Designing a minibinder against a Cryptosporangium DUF5666 protein

The target is a DUF5666 domain-containing protein from Cryptosporangium, and the sequence used here may be a single domain of it: MPSENLSAAPVIAIADVPVVRDRRRRGQQVELVGTIRGFDVTEGTVTIVDVQDGRRVHHELTVRLTAQATITVDGKRRVLSSLPFGQKLIVTGVLDGTVVTSGEVHALTLTGLFAV

The binding site combines strands and loops bearing charged, polar and nonpolar side chains with a hydrophobic helical stretch near the end of the chain. The starting design is a helical minibinder of 90 residues: SRMEEIIRILRRIVEEAMKDENPFAKIAYELGRAFPTEEAIEEAIEASKEELIRLQAKVNRSPSEVDLRRLSLMKDAFLELKKMLRRARQ

The two are predicted to dock like this:
Amino acid sequence: MPSENLSAAPVIAIADVPVVRDRRRRGQQVELVGTIRGFDVTEGTVTIVDVQDGRRVHHELTVRLTAQATITVDGKRRVLSSLPFGQKLIVTGVLDGTVVTSGEVHALTLTGLFAV
Amino acid sequence: SRMEEIIRILRRIVEEAMKDENPFAKIAYELGRAFPTEEAIEEAIEASKEELIRLQAKVNRSPSEVDLRRLSLMKDAFLELKKMLRRARQ
Repeated sequence: MPSENLSAAPVIAIADVPVVRDRRRRGQQVELVGTIRGFDVTEGTVTIVDVQDGRRVHHELTVRLTAQATITVDGKRRVLSSLPFGQKLIVTGVLDGTVVTSGEVHALTLTGLFAV
Repeated sequence: SRMEEIIRILRRIVEEAMKDENPFAKIAYELGRAFPTEEAIEEAIEASKEELIRLQAKVNRSPSEVDLRRLSLMKDAFLELKKMLRRARQ
């Protein structure tokens, strides 16, 4: 019964580093699904609600789009101002606090949803 | 009718999920209990499409935060039903 009997030496004392949180250094990569509540063309942001992040639920997050962000609706490239209320938005990016910085967002209308 | 009965079940599940700390887990749990067979899941998918069309039209005419959330959670239910169907067909 030779399972792996080489012990790694992972004396990681993360528990010994209390509350050192620098979100800018370690922002969490996420893939989120939320519902579009609004957007701000000037700031390049989308507000989403009822967001599932794995097992965590966020009531509201702000998606900050990068300058080169791809925005699609039902697989077709669109502009930020065309995102309607109530659509599902799939967001890939880096979560830091209540802000997700993203270069890729995909909205699904009912047409796109039913095709899945 | 059977379609109306299934729609009523879906609406109840969404309303209960709206009150839950983890709505997505609640939806998955309740859908699995209510629609345990491939046939039931297929019927629920068709019912959810009908309800989604109605909810979207309502939101388009007169948006409210509650109706936007109902629409969002019903979309989550539809997606879960699709996953359940794929699992049932494996």

All structures here are computed, and so is every verdict on whether a replacement strengthens, weakens or maintains binding; nothing is measured.

At the start, the binder's third helix rests on target Leu110 and Phe114. Its fourth helix runs past target Phe85, Asp50, Thr35 and Lys88 to Leu113, while Phe24 in its second helix meets target Gln52 and Val57. Each variant is made from the running best and compared with it.

Is it true that the Leu52Val variant and the starting design bind about equally? No, the variant is predicted to bind far better. In the binder's third helix, Leu52 touches target Leu110 and Phe114, whereas the shorter valine touches only Phe114. Elsewhere, binder Leu68 gains contact with target Arg37, and binder Leu79 with target Val116. A smaller hydrophobic side chain may let the neighboring fourth helix settle more closely on the target. This variant becomes the running best.

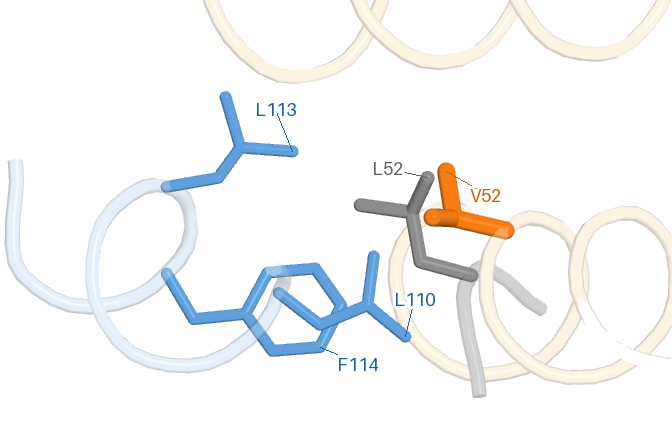
Leu52Val is shown with the old side chain in gray, the new one in orange, and target Leu110, Leu113 and Phe114 in blue. The close-ups each come from a single predicted structure, whose polar contacts are dashed; some don't hold up in repeat predictions, and the text doesn't count them.

Do Glu65Tyr and Lys75Tyr together improve recognition of the target? No, predicted recognition is far worse. Both sit in the binder's fourth helix. Glu65 forms a salt bridge with target Arg37, while Lys75 hydrogen-bonds to target Gln87 and the Gly86 backbone and lies against target Lys88 and Leu113. With the two tyrosines, the binder cannot be placed reliably. Lost polar contacts or added bulk could be responsible, but the replacements cannot be judged separately here. Neither is kept.

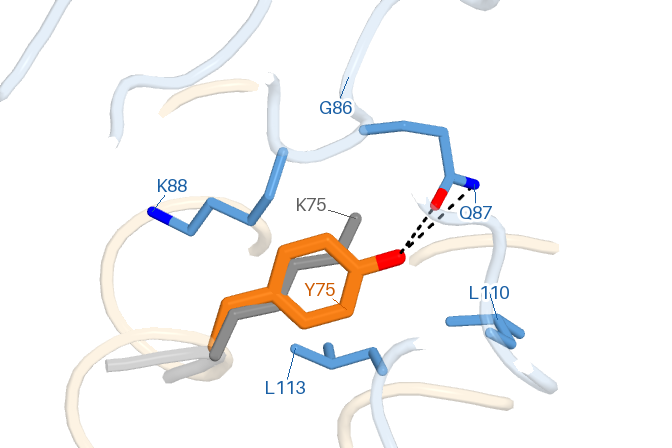
Lys75Tyr is shown with target Gly86, Gln87, Lys88, Leu110 and Leu113.

Does the variant with Phe24Thr and Ser72Trp hold the target more tightly? Seemingly not; its modelled grip loosens greatly. In the running best, binder Phe24 covers target Val51, Gln52 and Val57, and binder Ser72, in the fourth helix, hydrogen-bonds to target Thr35, Asp50 and Lys88. The variant yields no trustworthy arrangement of the complex. Threonine removes a broad ring, and tryptophan probably crowds a small polar site, so either could do harm. Both are dropped.

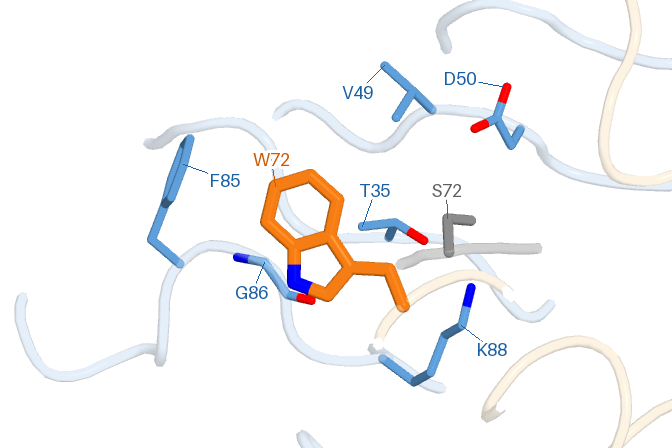
Ser72Trp is shown among target Thr35, Val49, Asp50, Phe85, Gly86 and Lys88.

If the Pro63Arg variant were made, would it lose grip on the target? No, its grip is expected to tighten. Binder position 63 lies in the loop before the fourth helix, and both proline and arginine rest against target Phe85. Binder Asn22 also picks up a contact with target Val57. A longer side chain, or a loop freed from proline's rigidity, may improve the fit. Arg63 joins Val52 in the running best.

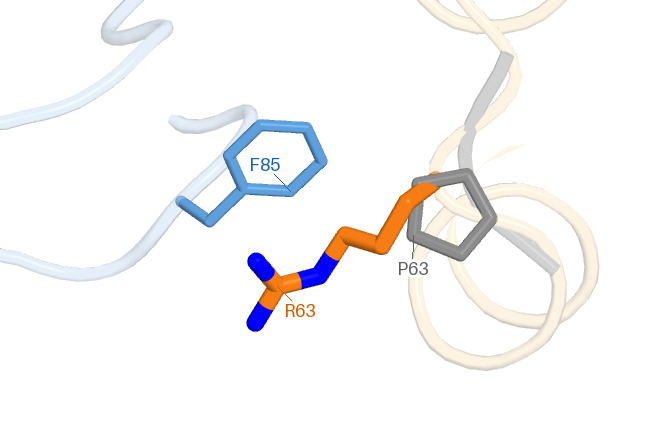
Pro63Arg is shown beside target Phe85.

Is it true that the Phe24Leu variant binds about as well as the running best? No, its computed binding is far weaker. Binder Phe24 now spans target Asp50, Val51, Gln52 and Val57, but leucine reaches only Gln52. Binder Asn22 and Pro23 also lose touch with target Val57, and binder Arg69 stops packing against target Asp50. Hydrophobicity alone seems insufficient, and the broad, flat ring probably keeps this edge of the interface seated. Phe24 stays.

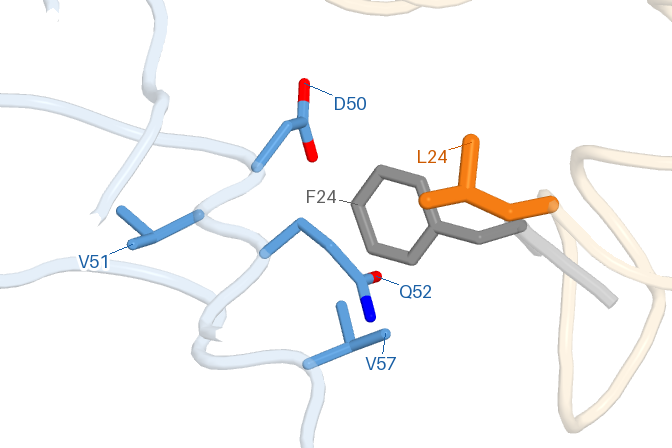
Phe24Leu is shown with target Asp50, Val51, Gln52 and Val57.

Does Leu68Val improve recognition of the target? No, recognition is predicted to worsen sharply. From the binder's fourth helix, Leu68 reaches target Thr35, Arg37 and Phe85, while valine makes no lasting contact. The binder shifts, its Val59 and Arg63 leave target Phe85, and its Gln56 loses a hydrogen bond to target Gln87. Valine is apparently too short to fill a position that supports the surrounding contacts, and it is discarded.

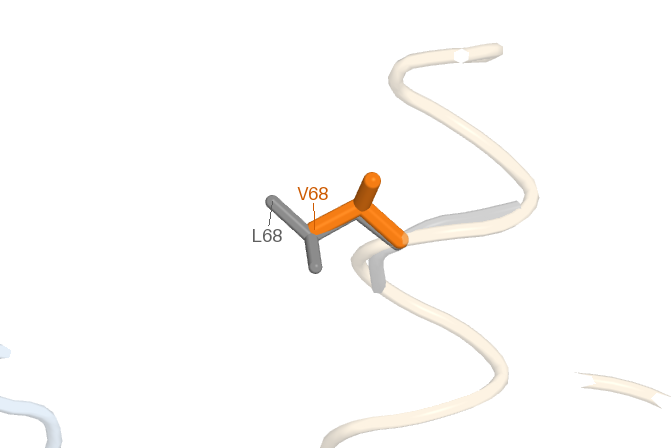
Leu68Val is shown with the old binder laid onto the new pose and no target residue near enough to draw.

Does the Arg63Met variant hold the target more tightly? Seemingly not; its predicted grip stays similar. Methionine in the binder's loop leans on target Phe85 as arginine does. Binder Arg69 loses its packing against target Asp50, and binder Lys75 its hydrogen bond to target Gln87, at no evident cost. This suggests that the earlier gain at position 63 does not depend on positive charge. The running best keeps Arg63.

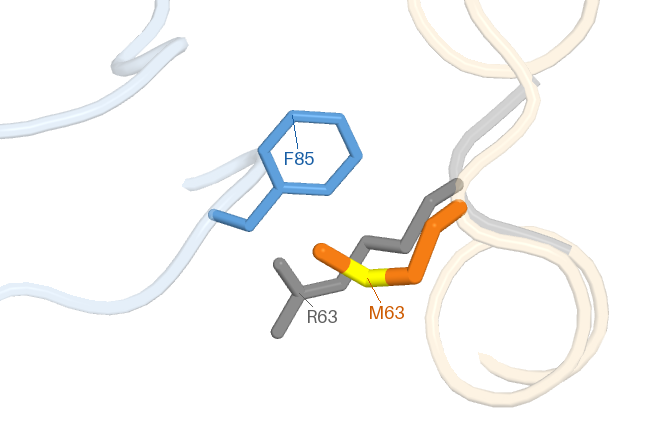
Arg63Met is shown beside target Phe85.

If a variant with Met3Arg and Lys75Gln were made, would it lose grip? No, a tighter grip is predicted. Position 3, in the binder's first helix, has no stable target contact before or after. Binder Gln75 keeps lysine's hydrogen bond to the target's Gly86 backbone and its packing against Lys88 and Leu113, but gives up the bond to Gln87. Binder Val52 now reaches target Leu110, and binder Gln56 packs against target Gln87 and bonds to the Phe85 backbone. Meanwhile, binder Arg69 and Ser72 lose packing against target Asp50, and Ser72 loses a hydrogen bond to target Lys88. Neutral glutamine may sit more comfortably beside that positive lysine, though neither replacement is tested alone. Both enter the running best.

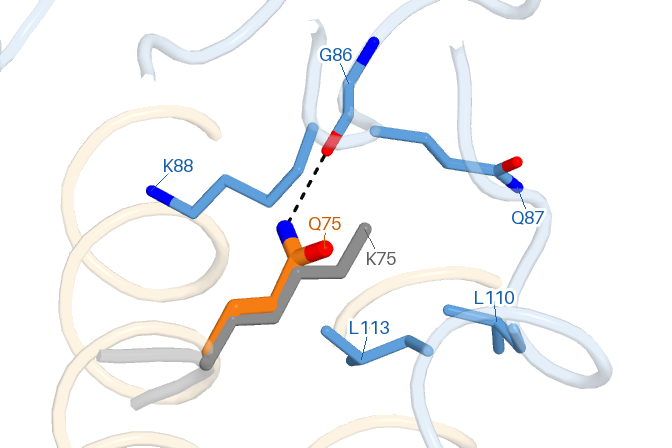
Lys75Gln is shown with target Gly86, Gln87, Lys88, Leu110 and Leu113.

Is it true that the variant with Leu68Asp and Arg69Glu binds about as well as the running best? No, it is predicted to bind far worse. Aspartate loses binder Leu68's contacts with target Arg37 and Phe85. Next door, binder Arg69's salt bridge to target Asp50 gives way to two negative charges close together. Binder Gln56 and Val59 also lose contacts with target Phe85. Lost packing and charge repulsion may both contribute, in unknown shares, and the pair is dropped.

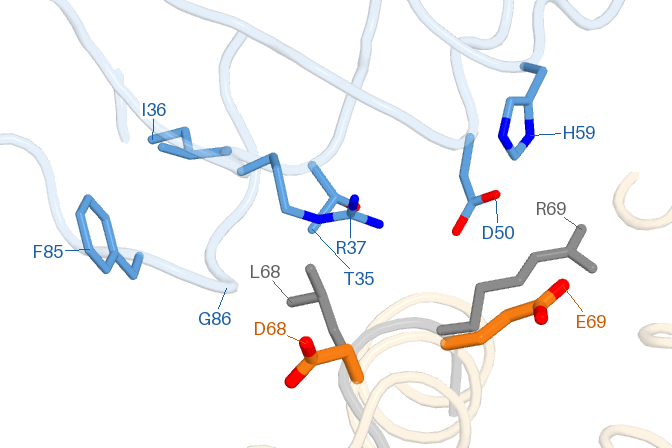
Leu68Asp and Arg69Glu are shown with target residues including Thr35, Arg37, Asp50 and Phe85.

Does Glu65Trp improve recognition of the target? No, computed recognition is essentially unaffected. Binder position 65 exchanges its salt bridge with target Arg37 for packing against target Arg37 and Val49. The ring's contact plausibly makes up for the lost charge pair. Tolerance of an aromatic here also hints that Lys75Tyr is the more damaging of the earlier tyrosine pair. Glu65 is retained.

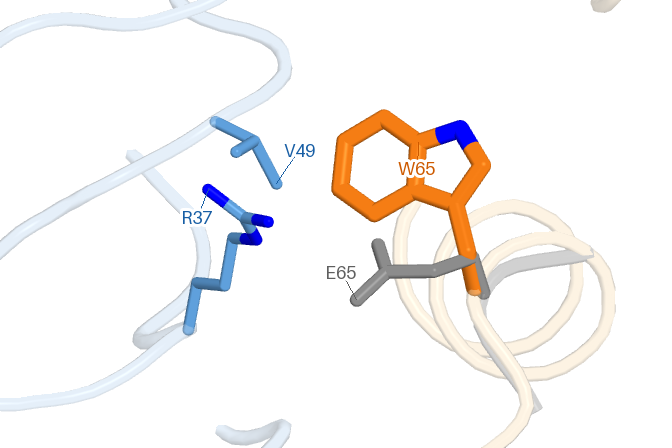
Glu65Trp is shown with target Arg37 and Val49.

Does the Leu68Lys variant hold the target more tightly? Seemingly not; its modelled grip loosens. Unlike binder Leu68, which touches target Arg37 and Phe85, lysine finds no steady partner, and the binder shifts. Its Ser72 regains a hydrogen bond to target Lys88, but its Gln56 and Val59 lose contacts with target Phe85. Length alone appears insufficient, perhaps because a positive charge sits poorly near target Arg37. Leu68 stays.

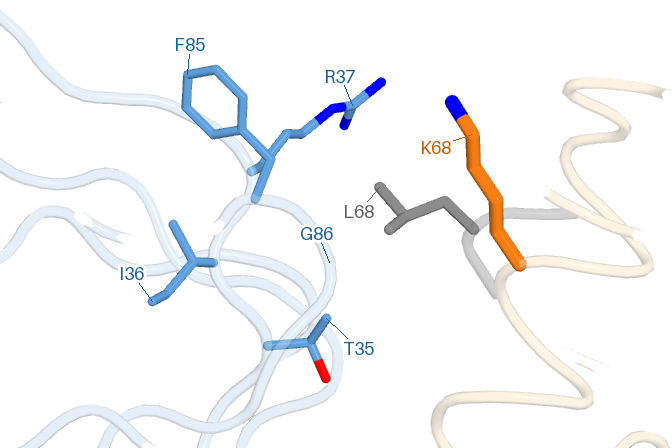
Leu68Lys is shown with target Thr35, Ile36, Arg37, Phe85 and Gly86.

If the Lys82Leu variant were made, would it lose grip? No, its grip is expected to stay about the same. Late in the binder's fourth helix, Lys82 hydrogen-bonds to the backbone of target Val116. Leucine packs against that valine instead, while binder Leu79 loses contact with it. The exchange looks roughly even and is not carried forward.

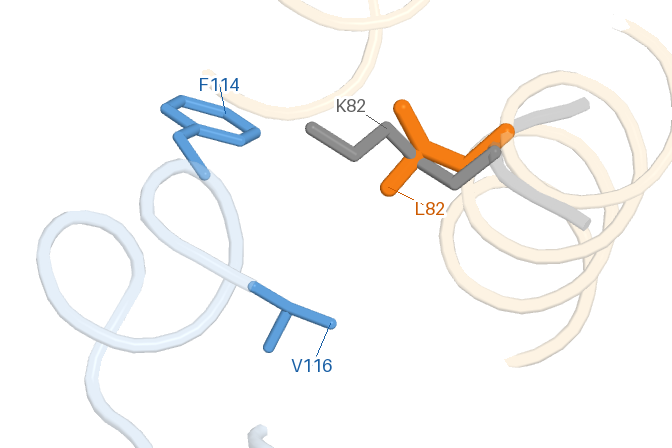
Lys82Leu is shown with target Phe114 and Val116.

Is it true that the Gln56Phe variant and the running best bind about equally? Yes, according to the prediction. In the binder's third helix, Gln56 hydrogen-bonds to target Gln87 and the Phe85 backbone, and lies against target Gln87 and Leu110. Phenylalanine preserves the packing without the bonds, suggesting that they add little net benefit. The running best is unchanged.

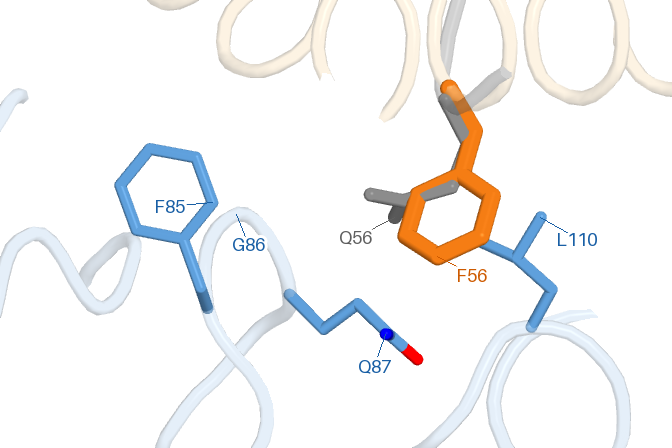
Gln56Phe is shown with target Phe85, Gly86, Gln87 and Leu110.

Does Gln56Gly improve recognition of the target? No, predicted recognition is much the same. Glycine has no side chain and keeps none of binder Gln56's contacts with target Phe85, Gln87 and Leu110. A well-connected residue can thus be dispensable, perhaps because its hydrogen bonds merely replace ones otherwise made with water. Gln56 remains.

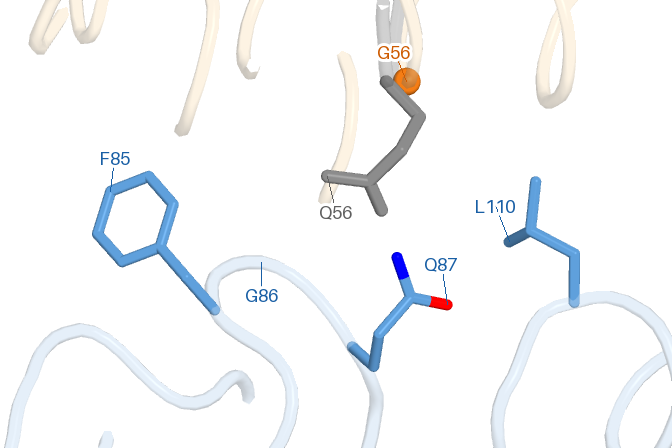
Gln56Gly is shown with target Phe85, Gly86, Gln87 and Leu110.

Does the Glu43Ile variant hold the target more tightly? Seemingly not; its computed grip is similar. Neither side chain at this position in the binder's third helix makes sustained contact with the target, which probably explains why trading a charge for a hydrophobic group matters so little. The replacement is not kept.

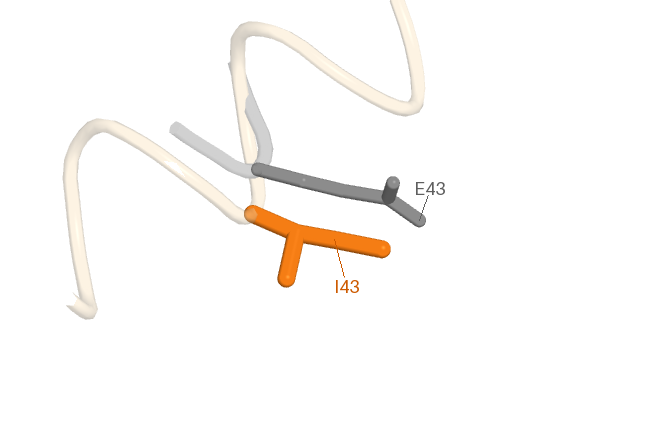
Glu43Ile is shown with no target residue close enough to draw.

If the Gln75Ser variant were made, would it lose grip? No, its predicted grip holds about level. Binder Gln75 bonds to the target's Gly86 backbone and packs against Lys88 and Leu113, whereas serine only grazes the latter two. Glutamine's particular contacts therefore seem unnecessary. This fits the idea that any benefit of Lys75Gln comes from removing lysine's charge or length. Gln75 stays.

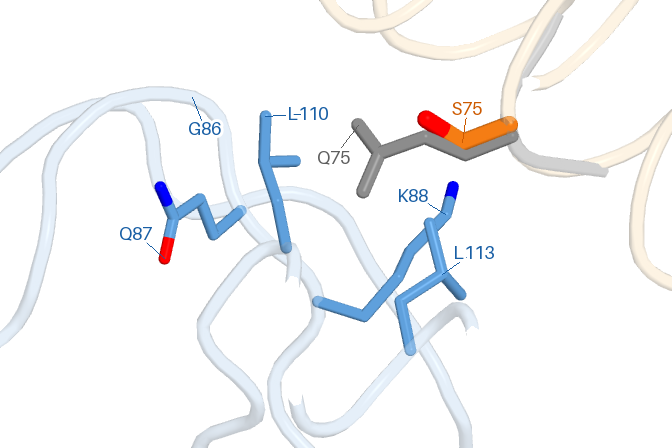
Gln75Ser is shown with target Gly86, Gln87, Lys88, Leu110 and Leu113.

The best design overall carries Met3Arg, Leu52Val, Pro63Arg and Lys75Gln. Its interface is modelled with confidence, and it is predicted to bind far better than the start. Its sequence is: SRREEIIRILRRIVEEAMKDENPFAKIAYELGRAFPTEEAIEEAIEASKEEVIRLQAKVNRSRSEVDLRRLSLMQDAFLELKKMLRRARQ

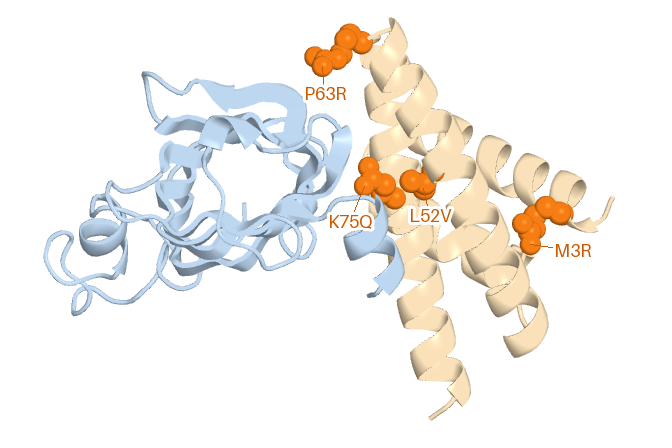
The final complex shows the target in pale blue, the binder in pale orange, and side chains that differ from the start as orange spheres.

Against this target, the predictions favor two binder anchors: an aromatic Phe24 over target Val51, Gln52 and Val57, and a hydrophobic Leu68 against target Arg37 and Phe85. They prefer a compact valine at binder position 52, beside target Phe114, and arginine or methionine over proline at binder position 63. A neutral glutamine or serine suits binder position 75, near target Lys88. Binder Ile53, Phe78 and Leu79 cover the target's hydrophobic helix, and binder Asp76 pairs with target Lys88, though none is tested by replacement. Binder positions 43, 56, 65 and 82 tolerate the single replacements tried.

The predictions argue against shrinking the binder's Phe24 and against shortening or charging its Leu68. Less certainly, since the evidence comes from paired replacements, they favor keeping binder Ser72 small and polar and binder Arg69 positive opposite target Asp50, and avoiding bulky rings at binder positions 72 and 75.